Client: What is the target, and where does the binder sit?

Consultant: It is a class I tRNA ligase family protein from Serratia marcescens, possibly just one domain. The site is a broad, largely helical surface mixing hydrophobic and charged side chains.

Client: The target sequence is: MENAKFSTSRGHLIWARDLVKTLPRDYARFYLCLTSPEHNRNNFNRDALSQILNERLISAWNALARAYATQRWELRQNDDEANTPLLVDTMRQRLALPCRLETFSQSRLADWCLHHIGRLQELVAEESDISLKAINQQLRVLVDGLGLIMIDLHHAIVNANPLNGSEQWALPELPPITTFTNSGSYAS

My starting minibinder, with two helices, is: SLFSFFDREALRNFREFNRLIDEFLDFLDDMDDYDEDFEEEVEEAFKRFEKEYQKLFRRARRR

Here is the predicted structure of the unmutated complex.
């Protein structure tokens, strides 16, 4: 079975480079961390990049951002004092694992980001009365951890928001990557 | 706003990886499509990036 390895062509490399030039740099950062060559060589592939980012990062983050933006926070009063501190501590402990010297891993950090994006989206969207304050405590940990990879997104959020527990933050949406044709032109 | 729950060595490691990634992406952005050697230079840049990434990963794990 030979199909583990593909040769690179000029058209393929030009498309990959043009994709990186036309998208937020954070997308390339996240892809490289998620598919990190910590153990194996990775081939940079335009189609794999688009599919992975759209399906795993962009869709999940935008679902969280939309749910957070549209929730009626004035009606939610439960600070969840018993569970929120435990959840925050758990998030921090699990974030610390890929950051320790003995367990350092960019791909596990990327997986941590994806897991907690999904977890928070579920909490925001469920029919509980959990408060903005309680969600913001967890969101702060997520944004700080994600900011280790998605530097520009982190700066955009931090610069636009006071990051306190009492106010709703403006969370930017991530533009999805469109499907490319094989015509050889990428006029964006 | 900053990563206050990380120790300083962990933050140093992430900064070094981010610097390596950004240098690689800057190289790709600066390449000229009109260069006759474009495809060979991109292939060599990816090989160099993978090699340097693995070196930083092993160094980070030893610290």
């Amino acid at each position: 079975m030979e199909n583990a390895k593909f040769s690179t062509s000029r058209g393929h490399l030009i498309w990959a480079r043009d994709l990186v030039k036309t998208l937020p740099r954070d997308y390339a950062r996240f892809y490289l961390c998620l598919t990190s060559p910590e153990h194996n060589r990775n081939n940079f592939n335009r189609d794999a990049l688009s599919q992975i980012l759209n399906e795993r990062l962009i869709s999940a983050w935008n679902a969280l951002a939309r749910a957070y933006a549209t929730q009626r926070w004035e009606l939610r009063q439960n600070d969840d004092e018993a569970n929120t501190p435990l959840l925050v501590d758990t998030m921090r402990q699990r974030l610390a694992l890929p950051c320790r010297l003995e367990t350092f891993s960019q791909s596990r950090l990327a997986d941590w980001c994806l897991h907690h994006i999904g977890r928070l989206q579920e909490l925001v969207a469920e029919e509980s009365d959990i408060s903005l304050k309680a969600i913001n405590q967890q969101l702060r940990v997520l944004v700080d951890g994600l900011g280790l990879i998605m530097i520009d997104l982190h700066h955009a959020i931090v610069n636009a928001n006071p990051l306190n527990g009492s106010e709703q933050w403006a969370l930017p949406e991530l533009p999805p990557i469109t499907t490319f044709t094989n015509s050889g032109s990428y006029a964006s | 706003s900053l990563f206050s729950f990380f120790d300083r060595e962990a933050l140093r490691n992430f900064r070094e990886f981010n610097r390596l990634i950004d240098e690689f992406l800057d190289f790709l952005d600066d390449m000229d499509d009109y260069d006759e050697d474009f495809e060979e230079e991109v292939e060599e840049a990816f090989k160099r990036f993978e090699k340097e990434y693995q070196k930083l990963f092993r160094r980070a794990r030893r610290r």

Consultant: All structures and binding effects here are computed, so experiments could tell a different story.

Client: Is there any binding penalty from E9Q/F38Y/R63Q in the binder?

Consultant: None; it's a predicted bonus, and this mutant becomes the baseline. In helix 2, Y38 rests against target L13, whereas F38 lay against target R17. Both glutamines keep their predecessors' contact with target L101. The mutations come together, so none can take the credit alone.

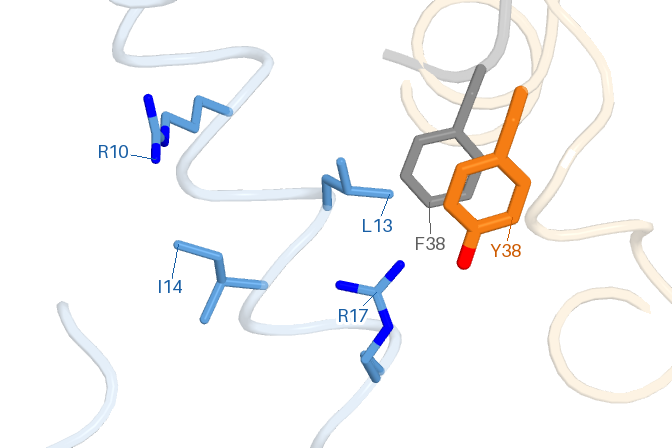
F38Y near target R10, L13, I14 and R17, with the old side chain gray, the new one orange and target residues blue. Here and below, any dashes link polar atoms that lie close in one sampled model; the text follows the consensus of the predictions, so the two can differ.

Client: Does the S1W mutant hold onto the target as well as the baseline?

Consultant: Yes, just as well in the model, so the baseline stays. The N-terminal serine only grazes target R140, and tryptophan finds no lasting partner. A large hydrophobic ring presumably gains little without a surface to cover.

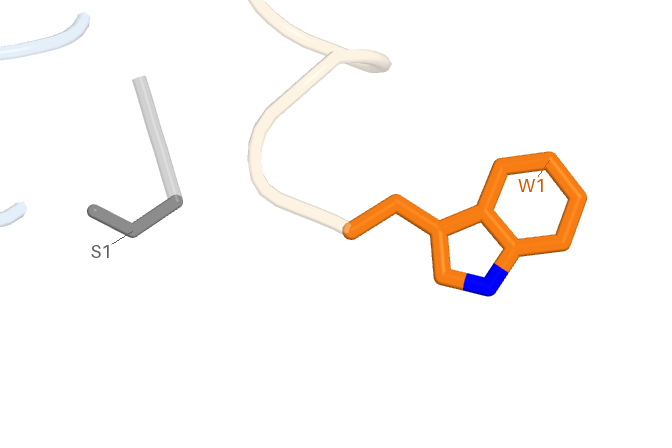
S1W, with the old binder laid onto the new pose and no target residue close enough to draw.

Client: With A10Y/D22E/Q63M, would the complex be more or less stable?

Consultant: Less stable, by prediction. In helix 1, Y10 reaches beyond target C99 to R100 and L101, and E22 keeps the salt bridges to target R25 and R29. M63 still meets target L101. Binder N18 loses contact with target I151, but the contacts offer no clear explanation.

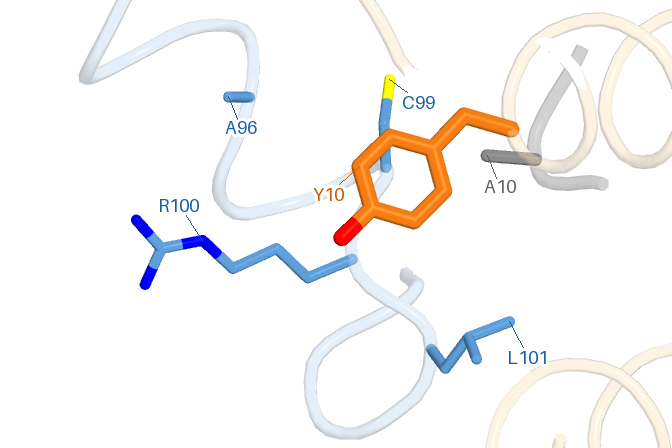
A10Y beside target A96, C99, R100 and L101.

Client: Would Y53I disrupt binding?

Consultant: Yes, predicted binding suffers. The helix 2 tyrosine spreads across target S36, P37 and Q106, while isoleucine merely brushes Q106, and the binder shifts. A branched hydrocarbon seems a poor match for this partly polar patch.

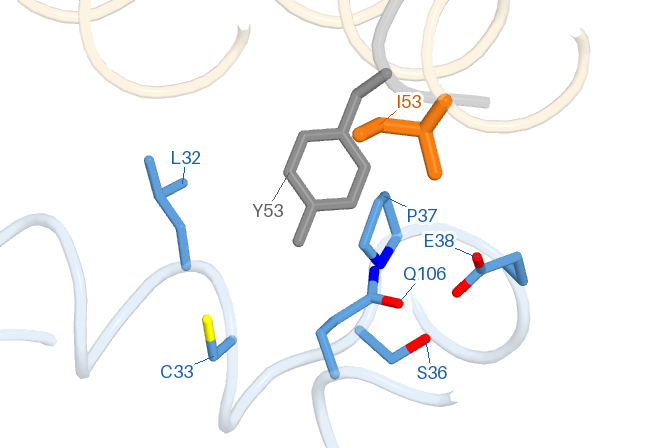
Y53I amid target L32, C33, S36, P37, E38 and Q106.

Client: Would A10D/F17L/R61A hurt how the binder sticks?

Consultant: Yes, it's predicted to hurt. D10 adds target R100 to its C99 contact, and L17 still meets target F104 and Q106. Near the end of helix 2, alanine gives up R61's hydrogen bonds to the backbone of target E102 and F104. That loss is a plausible cause, though it isn't isolated.

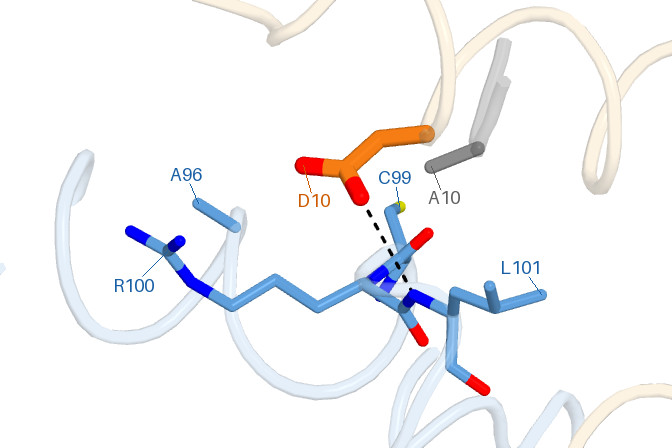
A10D beside target A96, C99, R100 and L101.

Client: Does F14I carry a binding penalty?

Consultant: None is predicted, and no bonus either, so the baseline stands. In helix 1, F14 touches target C99, F104, Q106, L109 and L148; isoleucine retains only C99 and L148. Covering those may be enough, or new contacts elsewhere, such as binder F24 with target L32, may compensate.

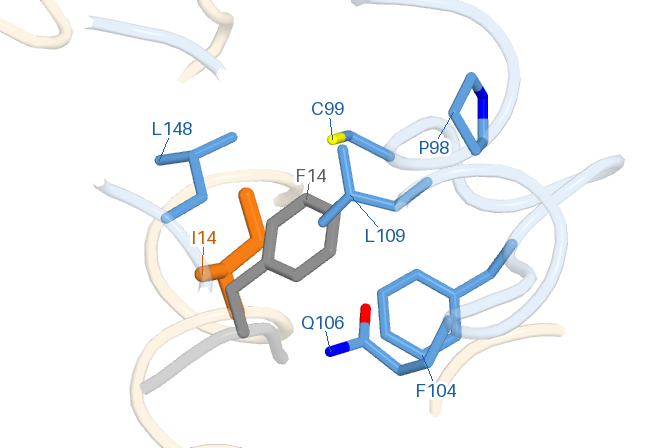
F14I among target P98, C99, F104, Q106, L109 and L148.

Client: Does the F6M/D22Y/Q54M mutant keep the baseline's grip?

Consultant: No, it is expected to hold on less well. M6, in the N-terminal loop, keeps target C99 and L148 but loses L95, while M54 stays against target P37. Uncharged Y22 abandons the salt bridges to target R25 and R29, a likely cost. Binder F14 also loses several partners.

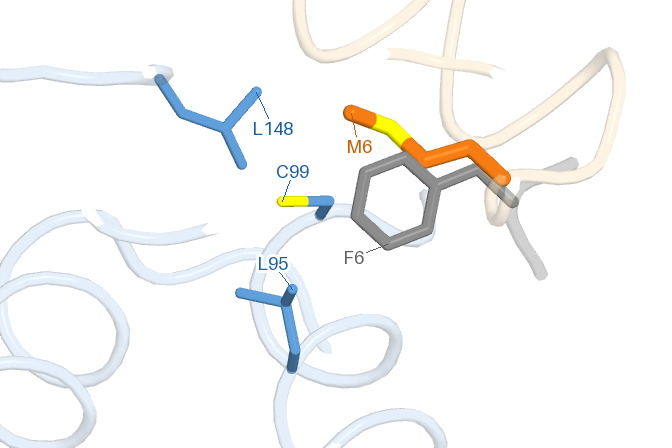
F6M near target L95, C99 and L148.

Client: What would E39T/A60W/Q63L do to the complex's stability?

Consultant: The model makes it far less stable. In helix 2, T39 swaps target S9 for R10. W60 still meets target F104, L63 nearly loses target L101, and the binder moves. Tryptophan's bulk could be displacing it, though the other mutations may contribute.

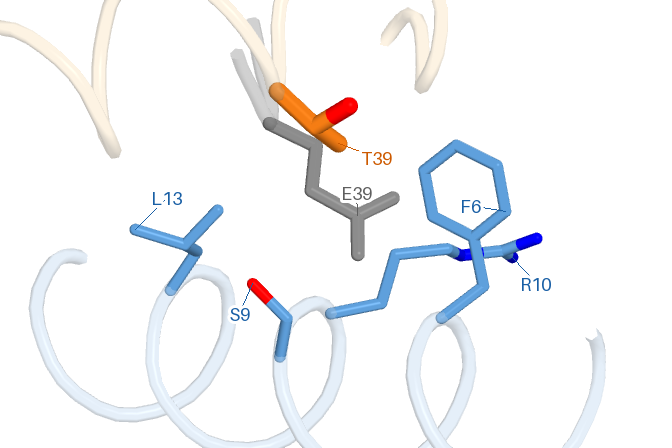
E39T near target F6, S9, R10 and L13.

Client: Would F6V/D7P/K51I disrupt binding to the target?

Consultant: No, it enhances predicted binding and becomes the baseline. F6 lay against target L95, C99 and L148, whereas V6 only skims C99. So does P7, replacing an aspartate with no steady partner. Position 51 has no lasting target contact either way. Proline might stiffen the loop leading into helix 1, but the contacts don't explain the gain.

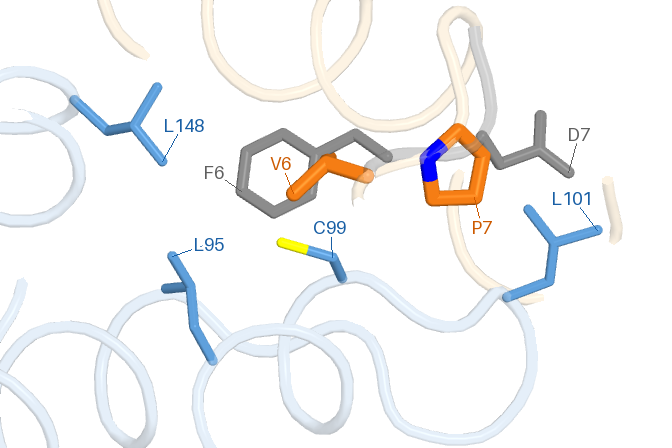
F6V and D7P near target L95, C99, L101 and L148.

Client: Would L25N hurt the binder's hold?

Consultant: Yes, it's predicted to hurt badly. In helix 1, L25 nestles among target L19, V20, R25, A28 and L32, and asparagine keeps only R25. A polar amide probably can't pay for shedding its water in such a greasy pocket. Binder D29 also loses its salt bridge to target K21.

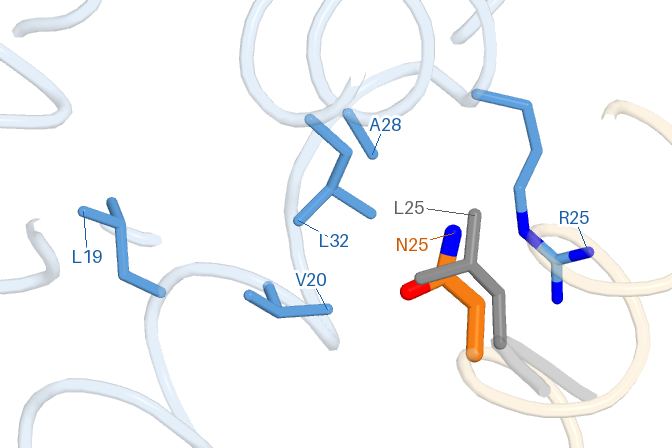
L25N among target L19, V20, R25, A28 and L32.

Client: Is there a penalty for L2V/N13L/F24M?

Consultant: Yes, a large predicted penalty. V2 meets target H154 and V158, where leucine only grazed D144, and L13 adds target L101 to its F104 contact. However, M24 scarcely reaches target L32, which F24 covered, and binder L25 loses L32 too. Uncovering that leucine may matter, as may removing the polar N13.

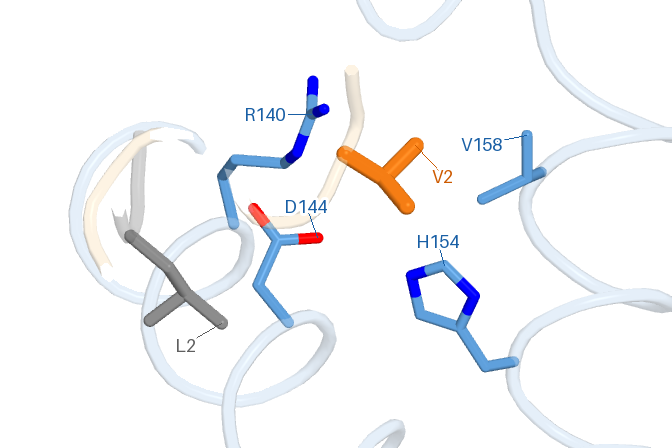
L2V near target R140, D144, H154 and V158, with the old binder laid onto the new pose.

Client: Does the D22S mutant hold on as well as before?

Consultant: No, less well in the prediction. Aspartate forms salt bridges with target R25 and R29, which short, neutral serine hardly reaches. This single mutation suggests that the charge pairing matters. The earlier glutamate kept the bridges in a mutant that still fell behind, so they guarantee nothing.

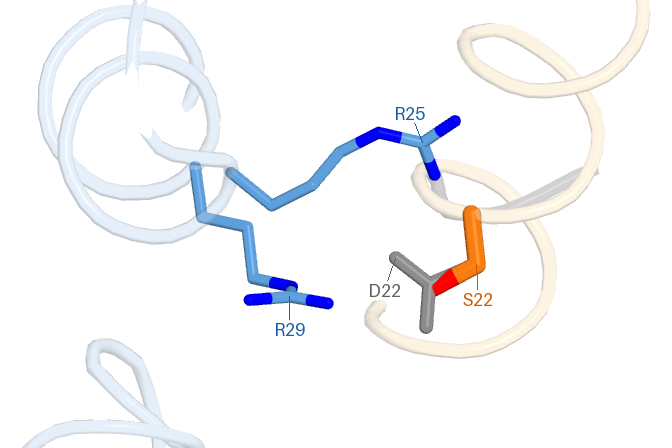
D22S facing target R25 and R29.

Client: Would I21A/Y53N/F57V make the complex more or less stable?

Consultant: About equally stable, as computed, so it isn't carried forward. A21 leaves target R29 and just brushes L32. N53 trades tyrosine's broad contact for a hydrogen bond to target Q106, and V57 meets target F104 but loses E38. That hydrogen bond may help asparagine where isoleucine struggled, though the accompanying mutations blur the comparison.

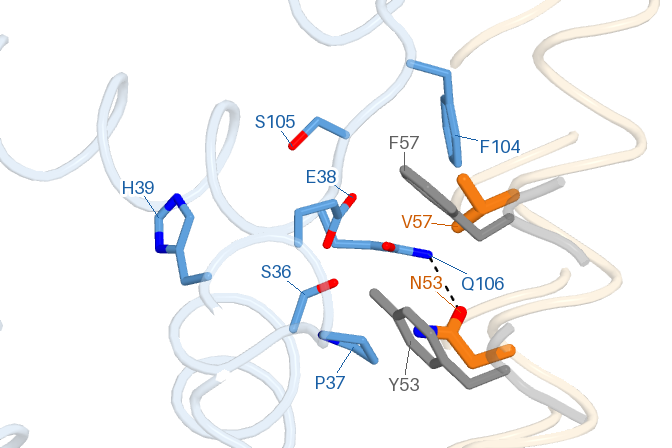
Y53N and F57V near target S36, P37, E38, H39, F104, S105 and Q106.

Client: Would A60V disrupt the interaction?

Consultant: No, binding is predicted to improve, making this the baseline. Both side chains touch target F104 from the end of helix 2, and binder R61 gains contact with target E102. Valine's modest extra bulk probably fits more snugly against the ring, without the crowding tryptophan may have caused.

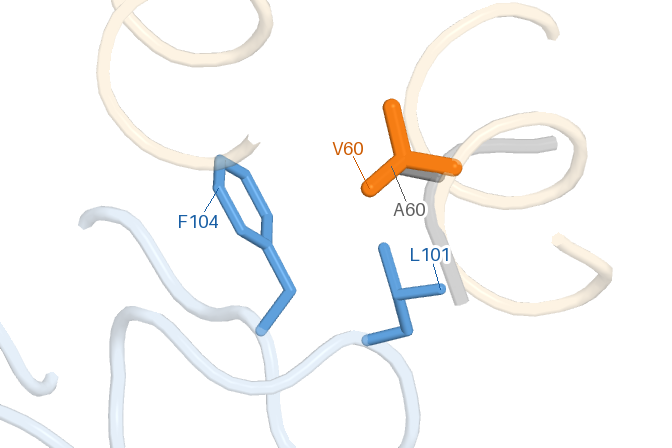
A60V beside target L101 and F104.

Client: Would F14Y/F17N/V60L hurt how it sticks?

Consultant: Yes, it's expected to hurt. Y14 keeps phenylalanine's contacts and adds hydrogen bonds to the backbone of target P98 and S105. N17 stays by target F104 and hydrogen-bonds to Q106, while L60 still touches F104. The new bonds may not repay the cost of burying polar groups, or leucine may be too large.

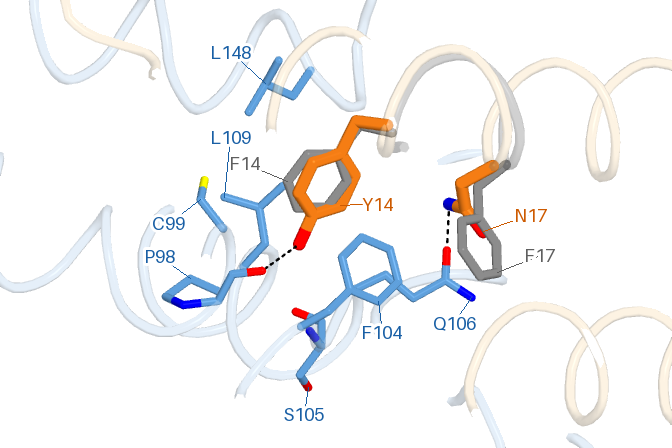
F14Y and F17N among target P98, C99, F104, S105, Q106, L109 and L148.

Client: Any binding penalty from V6T/D29M/E43K?

Consultant: Yes, the model shows a penalty. In this baseline V6 touches target L148, and threonine lets go. M29 keeps target V20 but loses the salt bridge and backbone hydrogen bond to K21. K43 forfeits glutamate's hydrogen bond to target H12. The binder's N-terminal loop also loses backbone hydrogen bonds to target D144, so several losses could be responsible.

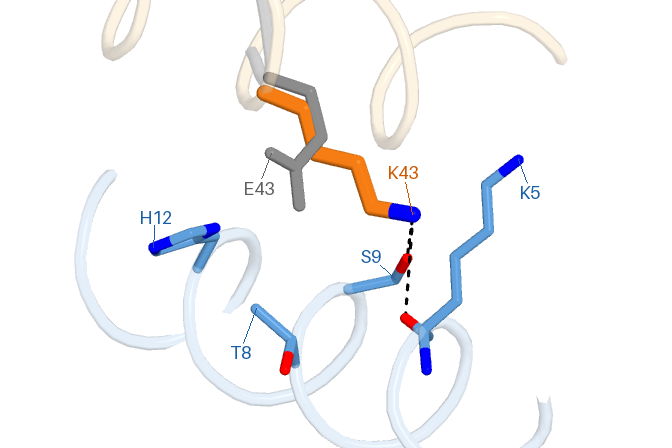
E43K near target K5, T8, S9 and H12.

Client: Which design is best overall?

Consultant: The one combining E9Q/F38Y/R63Q, F6V/D7P/K51I and A60V. It is predicted to bind far better than the start, with a confidently modelled interface.

Its sequence is: SLFSFVPRQALRNFREFNRLIDEFLDFLDDMDDYDEDYEEEVEEAFKRFEIEYQKLFRRVRRQ

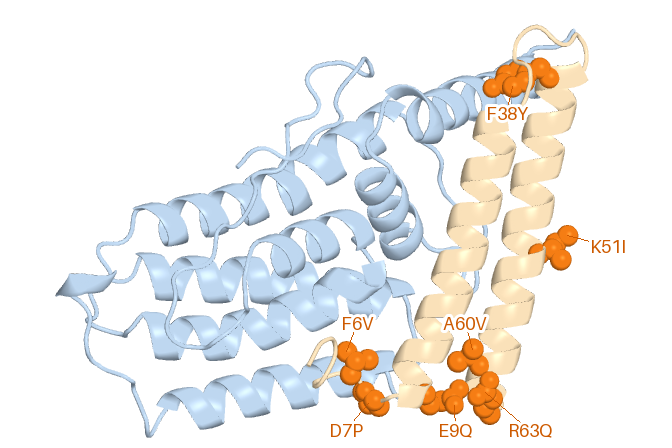
The final complex, with the target pale blue, the binder pale orange and side chains that differ from the start as orange spheres.

Client: So what does this target want from a binder?

Consultant: The clearest preferences in the predictions come from single mutations. They favor leucine at binder position 25, filling the pocket around target V20, A28 and L32; aspartate at 22, facing target R25 and R29; and valine at 60, against target F104. At 53, tyrosine does better than isoleucine, and asparagine is tolerated in combination. Position 14 accepts either phenylalanine or isoleucine against target C99 and L148.

Combined mutations give weaker support for keeping the binder's F17 by target F104, F24 over target L32, R61 at the target's backbone around F104, and acidic D29 and E43 opposite target K21 and H12.

The predictions argue against a polar residue at 25 or losing the charge at 22 and, less certainly, against anything larger than valine at 60 or alanine at 10. Extra contacts alone don't ensure better predicted binding, since several mutants gain them and still fall behind.